# Fitting an antibody to a DUF7768 protein

The target is a DUF7768 domain-containing protein from Thermoanaerobacteraceae. The site is mostly helical, mixing charged side chains with exposed leucines, and takes in a few loop residues.

Target sequence: MSKFVYICHPYSANPSANKVKFYKIFRFIKNNFKEVVPFSPVHAFGEFYDDRKEEDRREVLKLCTDVLKRCDEVWVFGNWQSSEGCRLEVKTAENEGIKVRFFNDEEVGL

Starting antibody Fv: VH: QITLKESGPTLVKPTQTLTLTCTVSGFSLTSYDVHWIRQPPGKALEWLGVIYLDGSTDYNAAFMSRLTITKDNSKNQVVLTMNNMDPVDTATYYCARRQPDESYLDYWGQGTLVTVSS VL: DIQMTQSPSSLSASVGDRVTITCKASQDVIIFVAWYQQKPGKAPKLLIYDDSFRHTGVPDRFSGSGYGTDFTFTISSLQPEDIATYFCQQGFFIPVTFGQGTKLEIK

This is the structural model for those sequences.
């Protein structure tokens, strides 16, 4: 049975460029892993919420943690420590005992 | 080098309006929010409000009836105006910055003590 | 408003001691707690953000842990220059709120 995998990569600092990186990450996963279902919080929530608004930012952060808690693993890409969302996602995974896997940019083609 | 500096009067009489200016250097007001916080002598920090990148504001409900925060991005200045000052408003006033999409204040000004008395 | 209840309000310890300060939020703030150091007559200095991340240049003897409502700040080996007041802050909700502070003294 497929693993449901939460994709953790910075977004808000450069939304357009980072959204392109999510597509590259998905292609990398599709090409190199079987039985993995990647979930992108950016593509799930990004069109419906304006994270420049404090209320929307707070709501999206909570929604992301709710989805993450239902995933089998969290896979982390990019300079995650520079991103509030990524720090939250990694810390939430640690708190919940969810496996975290880190990828470097070279192996992904980023 | 990132700096914030508060300037304005150090003595204000009851009922007067306080105007403080926060002058910033080493970063742009189009890229960072600026918050105002005060600390009464020997007491906890109290958050007053924030002015966001787009010029919109949020205020602490306890102060919002007499508090206004404005900015001039080209002059690197953020201005706090507080009406109807009272001796209980005696405090050190700080400005501090926040990176958008963060929840902490990474750089603070040195603060300015404002005394409200006859 | 979110109340940040800090404990203890003061403590005295010897150089080299492990020091622990706790902070309890009245509502779930997830990880969004910061810890500040304030020396007399000076502005607060950010030490820890998002529960456990050290700000640039902060010595690794300073650490944080917690999730949800219960947070802990630790100095692993107290140094003479660590005399200060320490306080927590939540920034997930508006208004931003602070703990009342813990005054740390060296015996």
């Amino acid at each position: 049975m497929s693993k449901f995998v939460y994709i953790c990569h910075p977004y808000s600092a450069n939304p357009s460029a980072n959204k392109v990186k999510f597509y590259k990450i998905f292609r990398f996963i599709k090409n190199n892993f079987k039985e993995v279902v990647p979930f992108s919080p950016v593509h799930a929530f990004g069109e419906f919420y304006d994270d420049r608004k404090e209320e929307d930012r707070r709501e999206v952060l909570k929604l992301c943690t709710d989805v993450l808690k239902r995933c089998d693993e969290v896979w982390v890409f990019g300079n995650w420590q520079s991103s509030e969302g990524c720090r939250l996602e990694v810390k939430t995974a640690e708190n919940e005992g969810i496996k975290v896997r880190f990828f470097n940019d070279e192996e992904v083609g980023l | 080098q990132i700096t914030l500096k508060e300037s304005g009067p150090t003595l204000v009489k009851p009922t007067q309006t306080l105007t403080l200016t926060c002058t910033v250097s080493g970063f742009s007001l189009t890229s960072y929010d600026v918050h105002w916080i005060r600390q009464p002598p020997g007491k906890a920090l109290e958050w007053l409000g924030v002015i966001y990148l787009d010029g919109s504001t949020d205020y602490n409900a306890a102060f919002m009836s007499r508090l206004t925060i404005t900015k001039d991005n080209s002059k690197n200045q953020v201005v706090l105006t507080m009406n109807n000052m009272d001796p209980v408003d005696t405090a050190t006033y700080y400005c501090a910055r926040r990176q958008p999409d963060e929840s902490y204040l990474d750089y603070w000004g040195q603060g300015t003590l404002v005394t409200v008395s006859s | 408003d979110i109340q940040m209840t800090q404990s203890p309000s003061s403590l005295s310890a010897s150089v080299g001691d492990r020091v622990t300060i706790t902070c309890k939020a009245s509502q779930d703030v997830i990880i969004f707690v910061a810890w500040y150091q304030q020396k007399p007559g000076k502005a607060p200095k950010l030490l820890i953000y998002d529960d456990s991340f050290r700000h640039t240049g902060v010595p690794d003897r300073f650490s944080g842990s917690g999730y949800g409502t219960d947070f802990t700040f630790t100095i692993s080996s107290l140094q003479p220059e660590d005399i200060a007041t320490y306080f927590c802050q939540q920034g997930f909700f508006i208004p931003v709120t602070f703990g009342q502070g813990t005054k740390l003294e060296i015996k």

The structures and binding effects described here come from computation, and none is an experimental finding. Antibody residues are marked VH or VL, unmarked residues belong to the target, and numbering is sequential along each chain. Each variant is built on, and compared with, the best design so far.

## 1. What does glycine in place of VH Arg98 do?

This CDR-H3 arginine forms a salt bridge with Glu54 and lies near Arg57. Predicted binding is much weaker with glycine, which makes no lasting contact. The bridge probably outweighs any repulsion between the arginines.

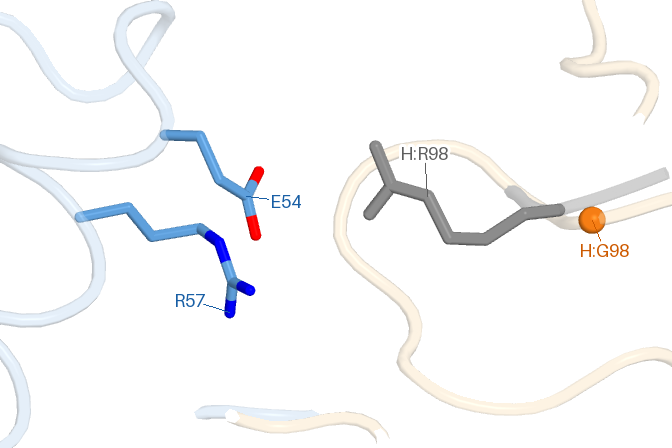
Glycine (orange) in place of VH Arg98 (gray), with the target's Glu54 and Arg57 (blue). Dashes in these pictures mark polar contacts in a single prediction; the text follows the consensus of the predictions, so the two can differ.

## 2. How does glutamate fare in place of VL Asp50?

The CDR-L2 aspartate pairs with Arg87, close to Glu84. The substitution is predicted to diminish binding sharply. The salt bridge survives, but VL Phe53 loses Trp80, so the longer side chain may disturb its neighbors.

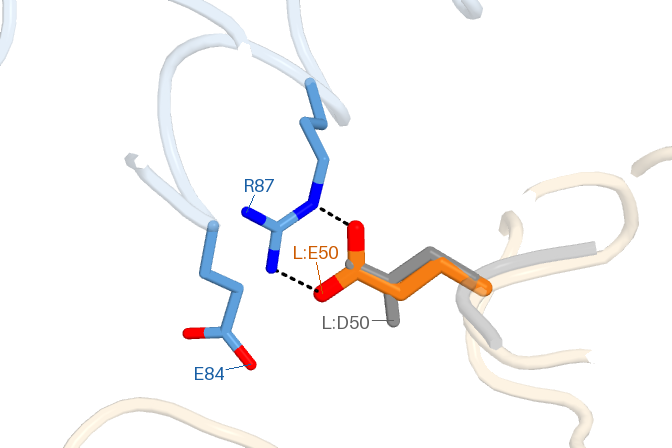
Glutamate in place of VL Asp50, beside Glu84 and Arg87.

## 3. What about alanine in place of VH Glu102 and glutamine in place of VL Phe53?

The CDR-H3 glutamate bridges to Arg87, while the CDR-L2 phenylalanine rests against Trp80, Arg87 and Lys91. Predicted binding is far weaker, and no reliable complex emerges. Either substitution could be responsible.

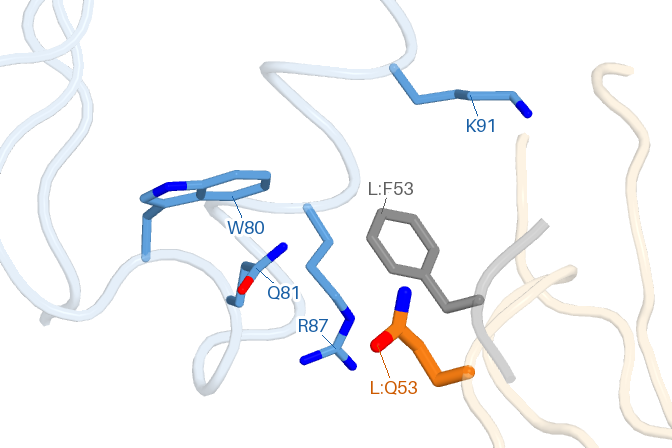
Glutamine in place of VL Phe53, near Trp80, Arg87 and Lys91.

## 4. What follows from isoleucine in place of VL Phe53 and leucine in place of VL Phe93?

The first ring covers Trp80, Arg87 and Lys91; the second, in CDR-L3, lies against Arg58. Together, the substitutions are predicted to diminish binding greatly, leaving the antibody's placement uncertain. Flat rings may suit these arginines better than branched side chains do.

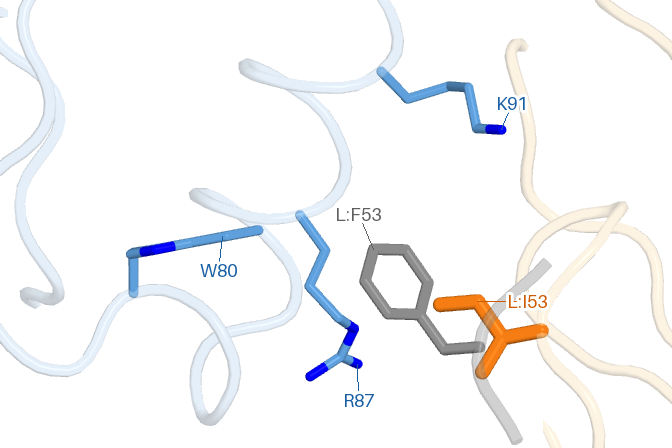
Isoleucine in place of VL Phe53, with Trp80, Arg87 and Lys91.

## 5. What happens with tyrosine in place of VH Asp33?

This CDR-H1 aspartate sits near Glu54, another negative charge. Predicted binding is stronger, and the variant becomes the best design so far. Tyrosine only grazes Arg52 and Glu54, suggesting that relief of repulsion matters most, though VL Phe92 also gains contact with Leu61.

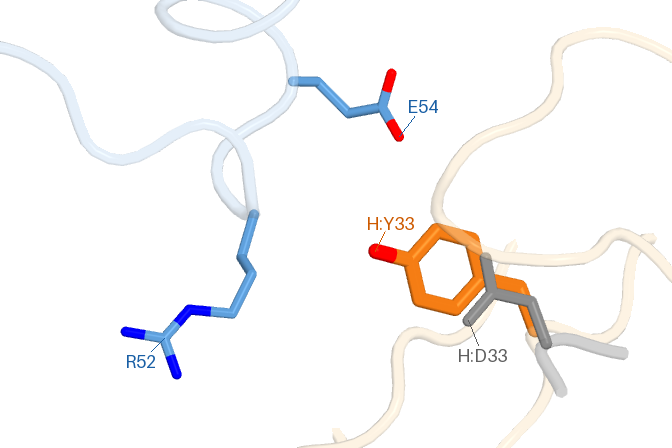
Tyrosine in place of VH Asp33, near Arg52 and Glu54.

## 6. How about glutamine in place of VH Glu102 and isoleucine in place of VL Phe53?

Both original residues engage Arg87, one by charge and one by packing. Predicted binding is much weaker, with no dependable structure to inspect. Losing two partners of that arginine is a plausible cause, but their effects cannot be separated.

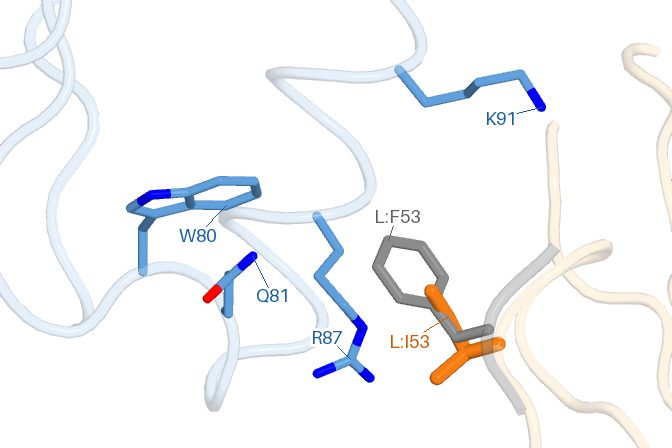
Isoleucine in place of VL Phe53, alongside Trp80, Gln81, Arg87 and Lys91.

## 7. What do arginine in place of VL Phe32 and tryptophan in place of VL Phe53 do?

VL Phe32, in CDR-L1, touches Leu61, Glu84 and Leu88, while VL Phe53 meets Trp80, Arg87 and Lys91. The pair is predicted to diminish binding severely, and the bound arrangement is unresolved. Charge among the leucines could be at fault, as could the bulkier ring.

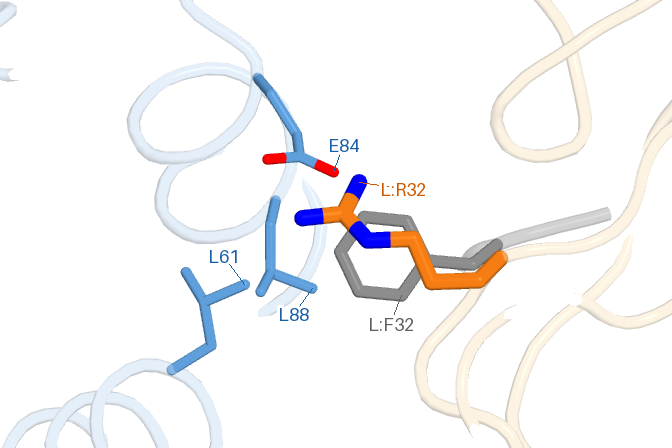
Arginine in place of VL Phe32, with Leu61, Glu84 and Leu88.

## 8. How does aspartate fare in place of VL Phe93?

The phenylalanine leans on Arg58. With aspartate, predicted binding is weaker. A salt bridge to Arg58 does form, but neighboring VL Phe92 loses Leu61, and the new charge pair apparently cannot repay the lost packing.

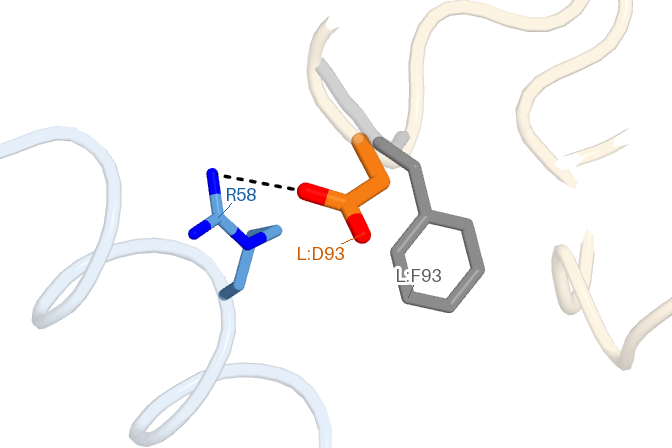
Aspartate in place of VL Phe93, beside Arg58.

## 9. What comes of phenylalanine in place of VH Asp101?

At this stage the CDR-H3 aspartate hydrogen-bonds to Ser12. The substitution is predicted to boost binding and is carried forward. The ring settles against Ser12, Ala13, Asp51 and Arg52, probably covering these loops more fully than the small acid can.

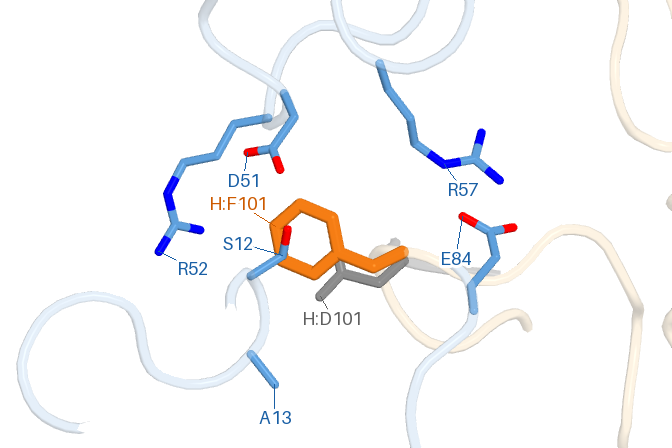
Phenylalanine in place of VH Asp101, with Ser12, Ala13, Asp51 and Arg52.

## 10. What about arginine in place of VH Tyr104 and leucine in place of VL Ile30?

The CDR-H3 tyrosine brushes Arg87, and the CDR-L1 isoleucine contacts Leu88. Predicted binding is stronger, so both substitutions stay. Leucine still meets Leu88, and the VH Ser103 backbone gains a hydrogen bond to Glu84, yet the new arginine sits near positively charged Arg87. The contacts do not clearly explain the gain or assign it to either substitution.

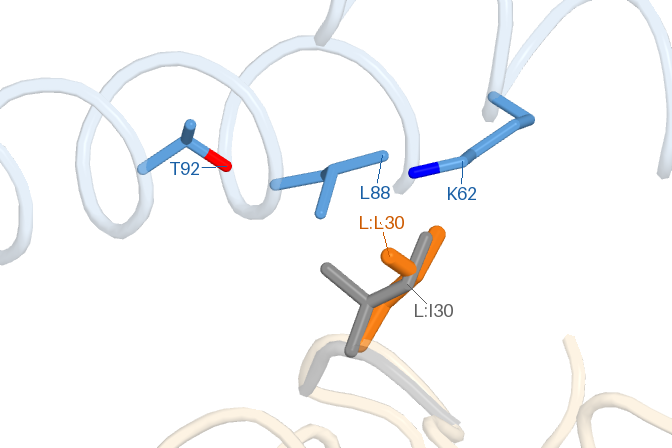
Leucine in place of VL Ile30, near Lys62, Leu88 and Thr92.

## 11. What happens with aspartate in place of VH Phe101 and isoleucine in place of VL Asp50?

The phenylalanine covers the target's loops, and VL Asp50 pairs with Arg87. Predicted binding is far weaker. The restored aspartate only skims the surface, isoleucine lies against Glu84 and Arg87, and VH Glu102 loses its own bridge to Arg87. Lost packing and lost charge pairing may both contribute.

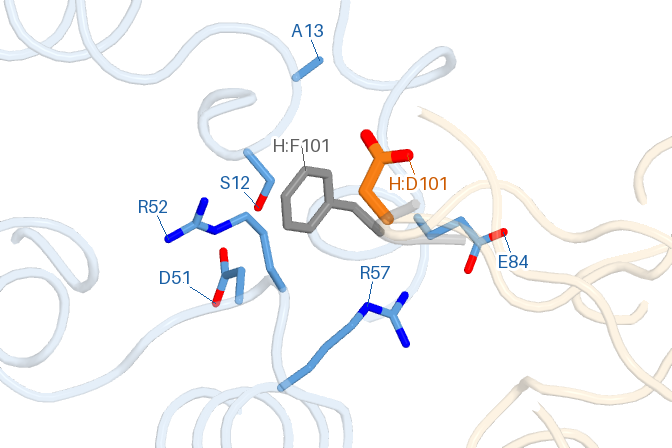
Aspartate in place of VH Phe101, with Ser12, Ala13, Asp51 and Arg52.

## 12. What does tryptophan in place of VH Glu102 do?

The glutamate bridges to Arg87 and hydrogen-bonds to the Glu84 backbone. Tryptophan is predicted to diminish binding. It makes only glancing contact with Arg57, Ser82, Glu84 and Arg87, probably too little to replace those polar interactions.

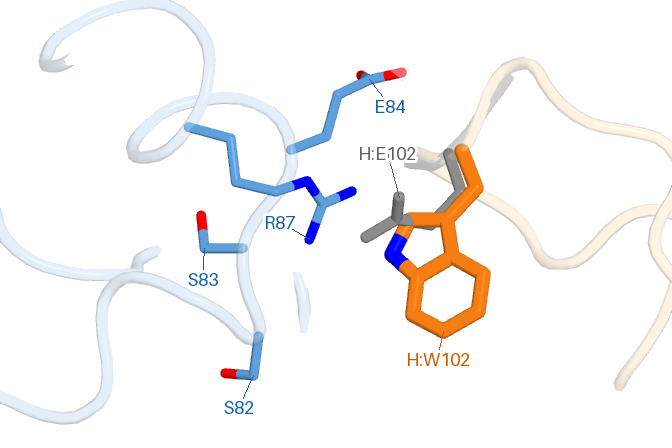
Tryptophan in place of VH Glu102, near Ser82, Glu84 and Arg87.

## 13. How about tyrosine in place of VL Ile31?

This CDR-L1 isoleucine nestles among Arg87, Leu88 and Lys91. Predicted binding becomes much weaker. Tyrosine adds hydrogen bonds to the backbone of Glu84 and Leu88, but VL Tyr49 loses Arg87 and VL Ser52 loses Lys91. The larger ring may crowd an already close fit.

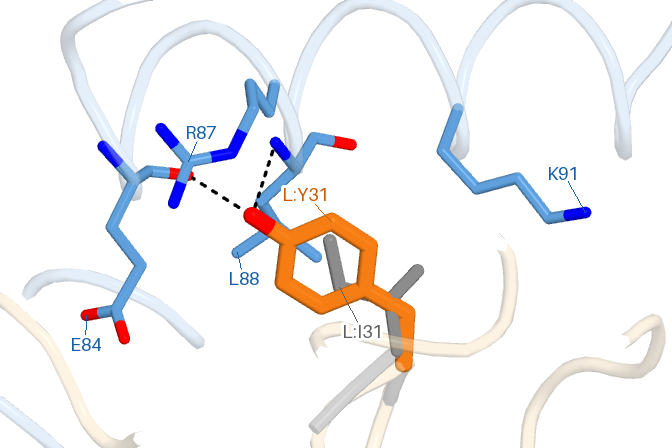
Tyrosine in place of VL Ile31, with Glu84, Arg87, Leu88 and Lys91.

## 14. What follows from tyrosine in place of VH Glu102?

The glutamate holds Arg87 and the Glu84 backbone. Predicted binding is weaker with tyrosine, although it touches Glu84 and hydrogen-bonds to the Ser82 backbone. As with tryptophan, the missing salt bridge is the likely cost.

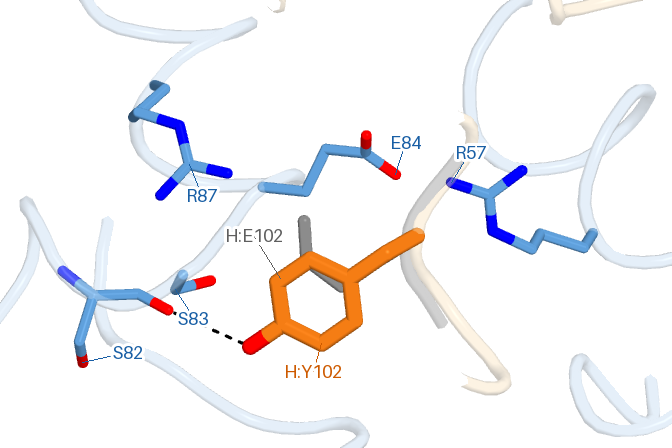
Tyrosine in place of VH Glu102, beside Ser82, Glu84 and Arg87.

## 15. How does tyrosine fare in place of VH Phe101?

The existing ring spans Ser12, Ala13, Asp51 and Arg52. Predicted binding is essentially unchanged, and phenylalanine stays. Tyrosine keeps those contacts and adds Arg57, suggesting that the shared ring does the useful work.

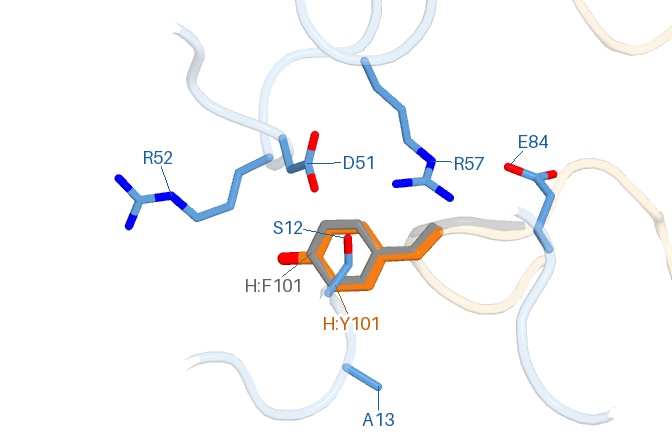
Tyrosine in place of VH Phe101, with Ser12, Ala13, Asp51, Arg52 and Arg57.

## 16. What comes of asparagine in place of VH Tyr52 and tryptophan in place of VL Asp50?

The CDR-H2 tyrosine rests on Glu54, and the aspartate bridges to Arg87. This variant is predicted to diminish binding greatly. Asparagine scarcely reaches Glu54. Tryptophan hydrogen-bonds to Glu84 and touches Arg87, but that arginine loses its bridges to both VL Asp50 and VH Glu102. Either disruption could matter.

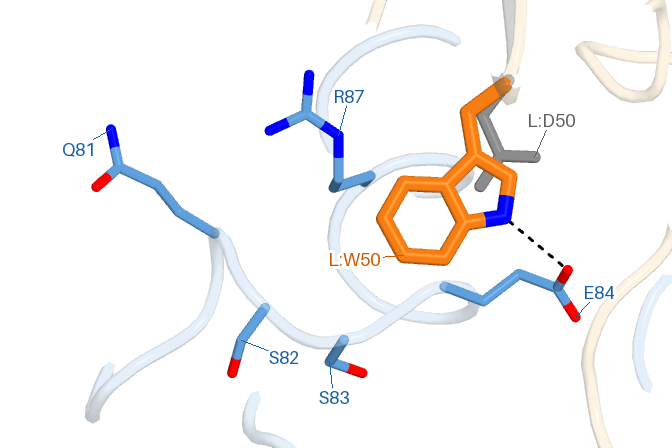
Tryptophan in place of VL Asp50, near Glu84 and Arg87.

## 17. What does aspartate in place of VL Phe92 do?

This CDR-L3 ring lies across Arg58 and Leu61. Predicted binding is weaker. Aspartate makes a backbone hydrogen bond to Arg58, but gives up the packing and brings negative charge near Glu84, both likely penalties.

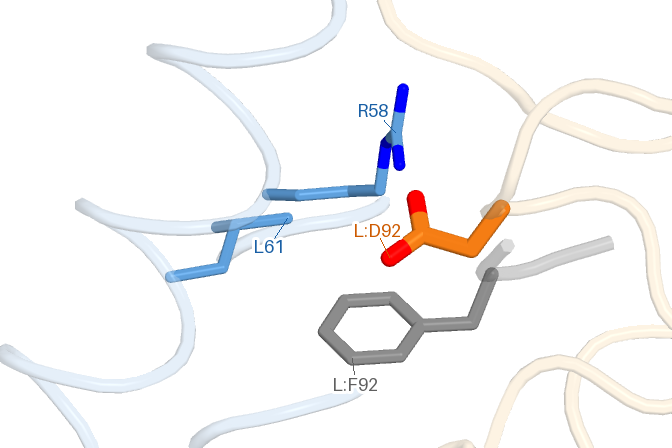
Aspartate in place of VL Phe92, beside Arg58 and Leu61.

## The resulting design

The best design overall carries VH Tyr33, VH Phe101, VH Arg104 and VL Leu30. Its predicted binding is much stronger than the starting antibody's, and its interface is modelled with confidence.

Final sequence: VH: QITLKESGPTLVKPTQTLTLTCTVSGFSLTSYYVHWIRQPPGKALEWLGVIYLDGSTDYNAAFMSRLTITKDNSKNQVVLTMNNMDPVDTATYYCARRQPFESRLDYWGQGTLVTVSS VL: DIQMTQSPSSLSASVGDRVTITCKASQDVLIFVAWYQQKPGKAPKLLIYDDSFRHTGVPDRFSGSGYGTDFTFTISSLQPEDIATYFCQQGFFIPVTFGQGTKLEIK

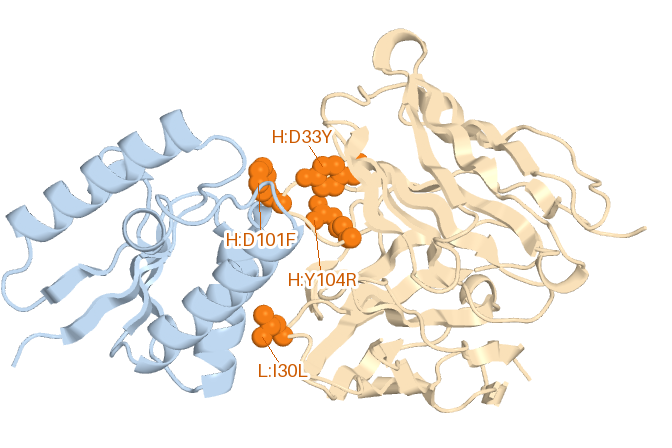
The whole complex, with the target pale blue, the antibody pale orange and the substituted side chains as orange spheres.

## What this target wants

The predictions favor charge pairs supported by close packing. Glu54 is best met by arginine at VH 98 and a neutral residue such as tyrosine at VH 33. Arg87 favors glutamate at VH 102 and the shorter aspartate at VL 50.

Aromatic rings are preferred at VH 101, against the loops, and at VL 92 and VL 93, against Arg58. Keeping VL Phe32, VL Phe53 and VH Tyr52 also looks prudent, though the evidence comes only from paired substitutions, as it does for adding VH Arg104 and VL Leu30.

The predictions argue against extra bulk at VL 31 or VL 50, stripping Arg87 of its acidic partners, and trading a well-packed ring for an acid, even one that forms a salt bridge.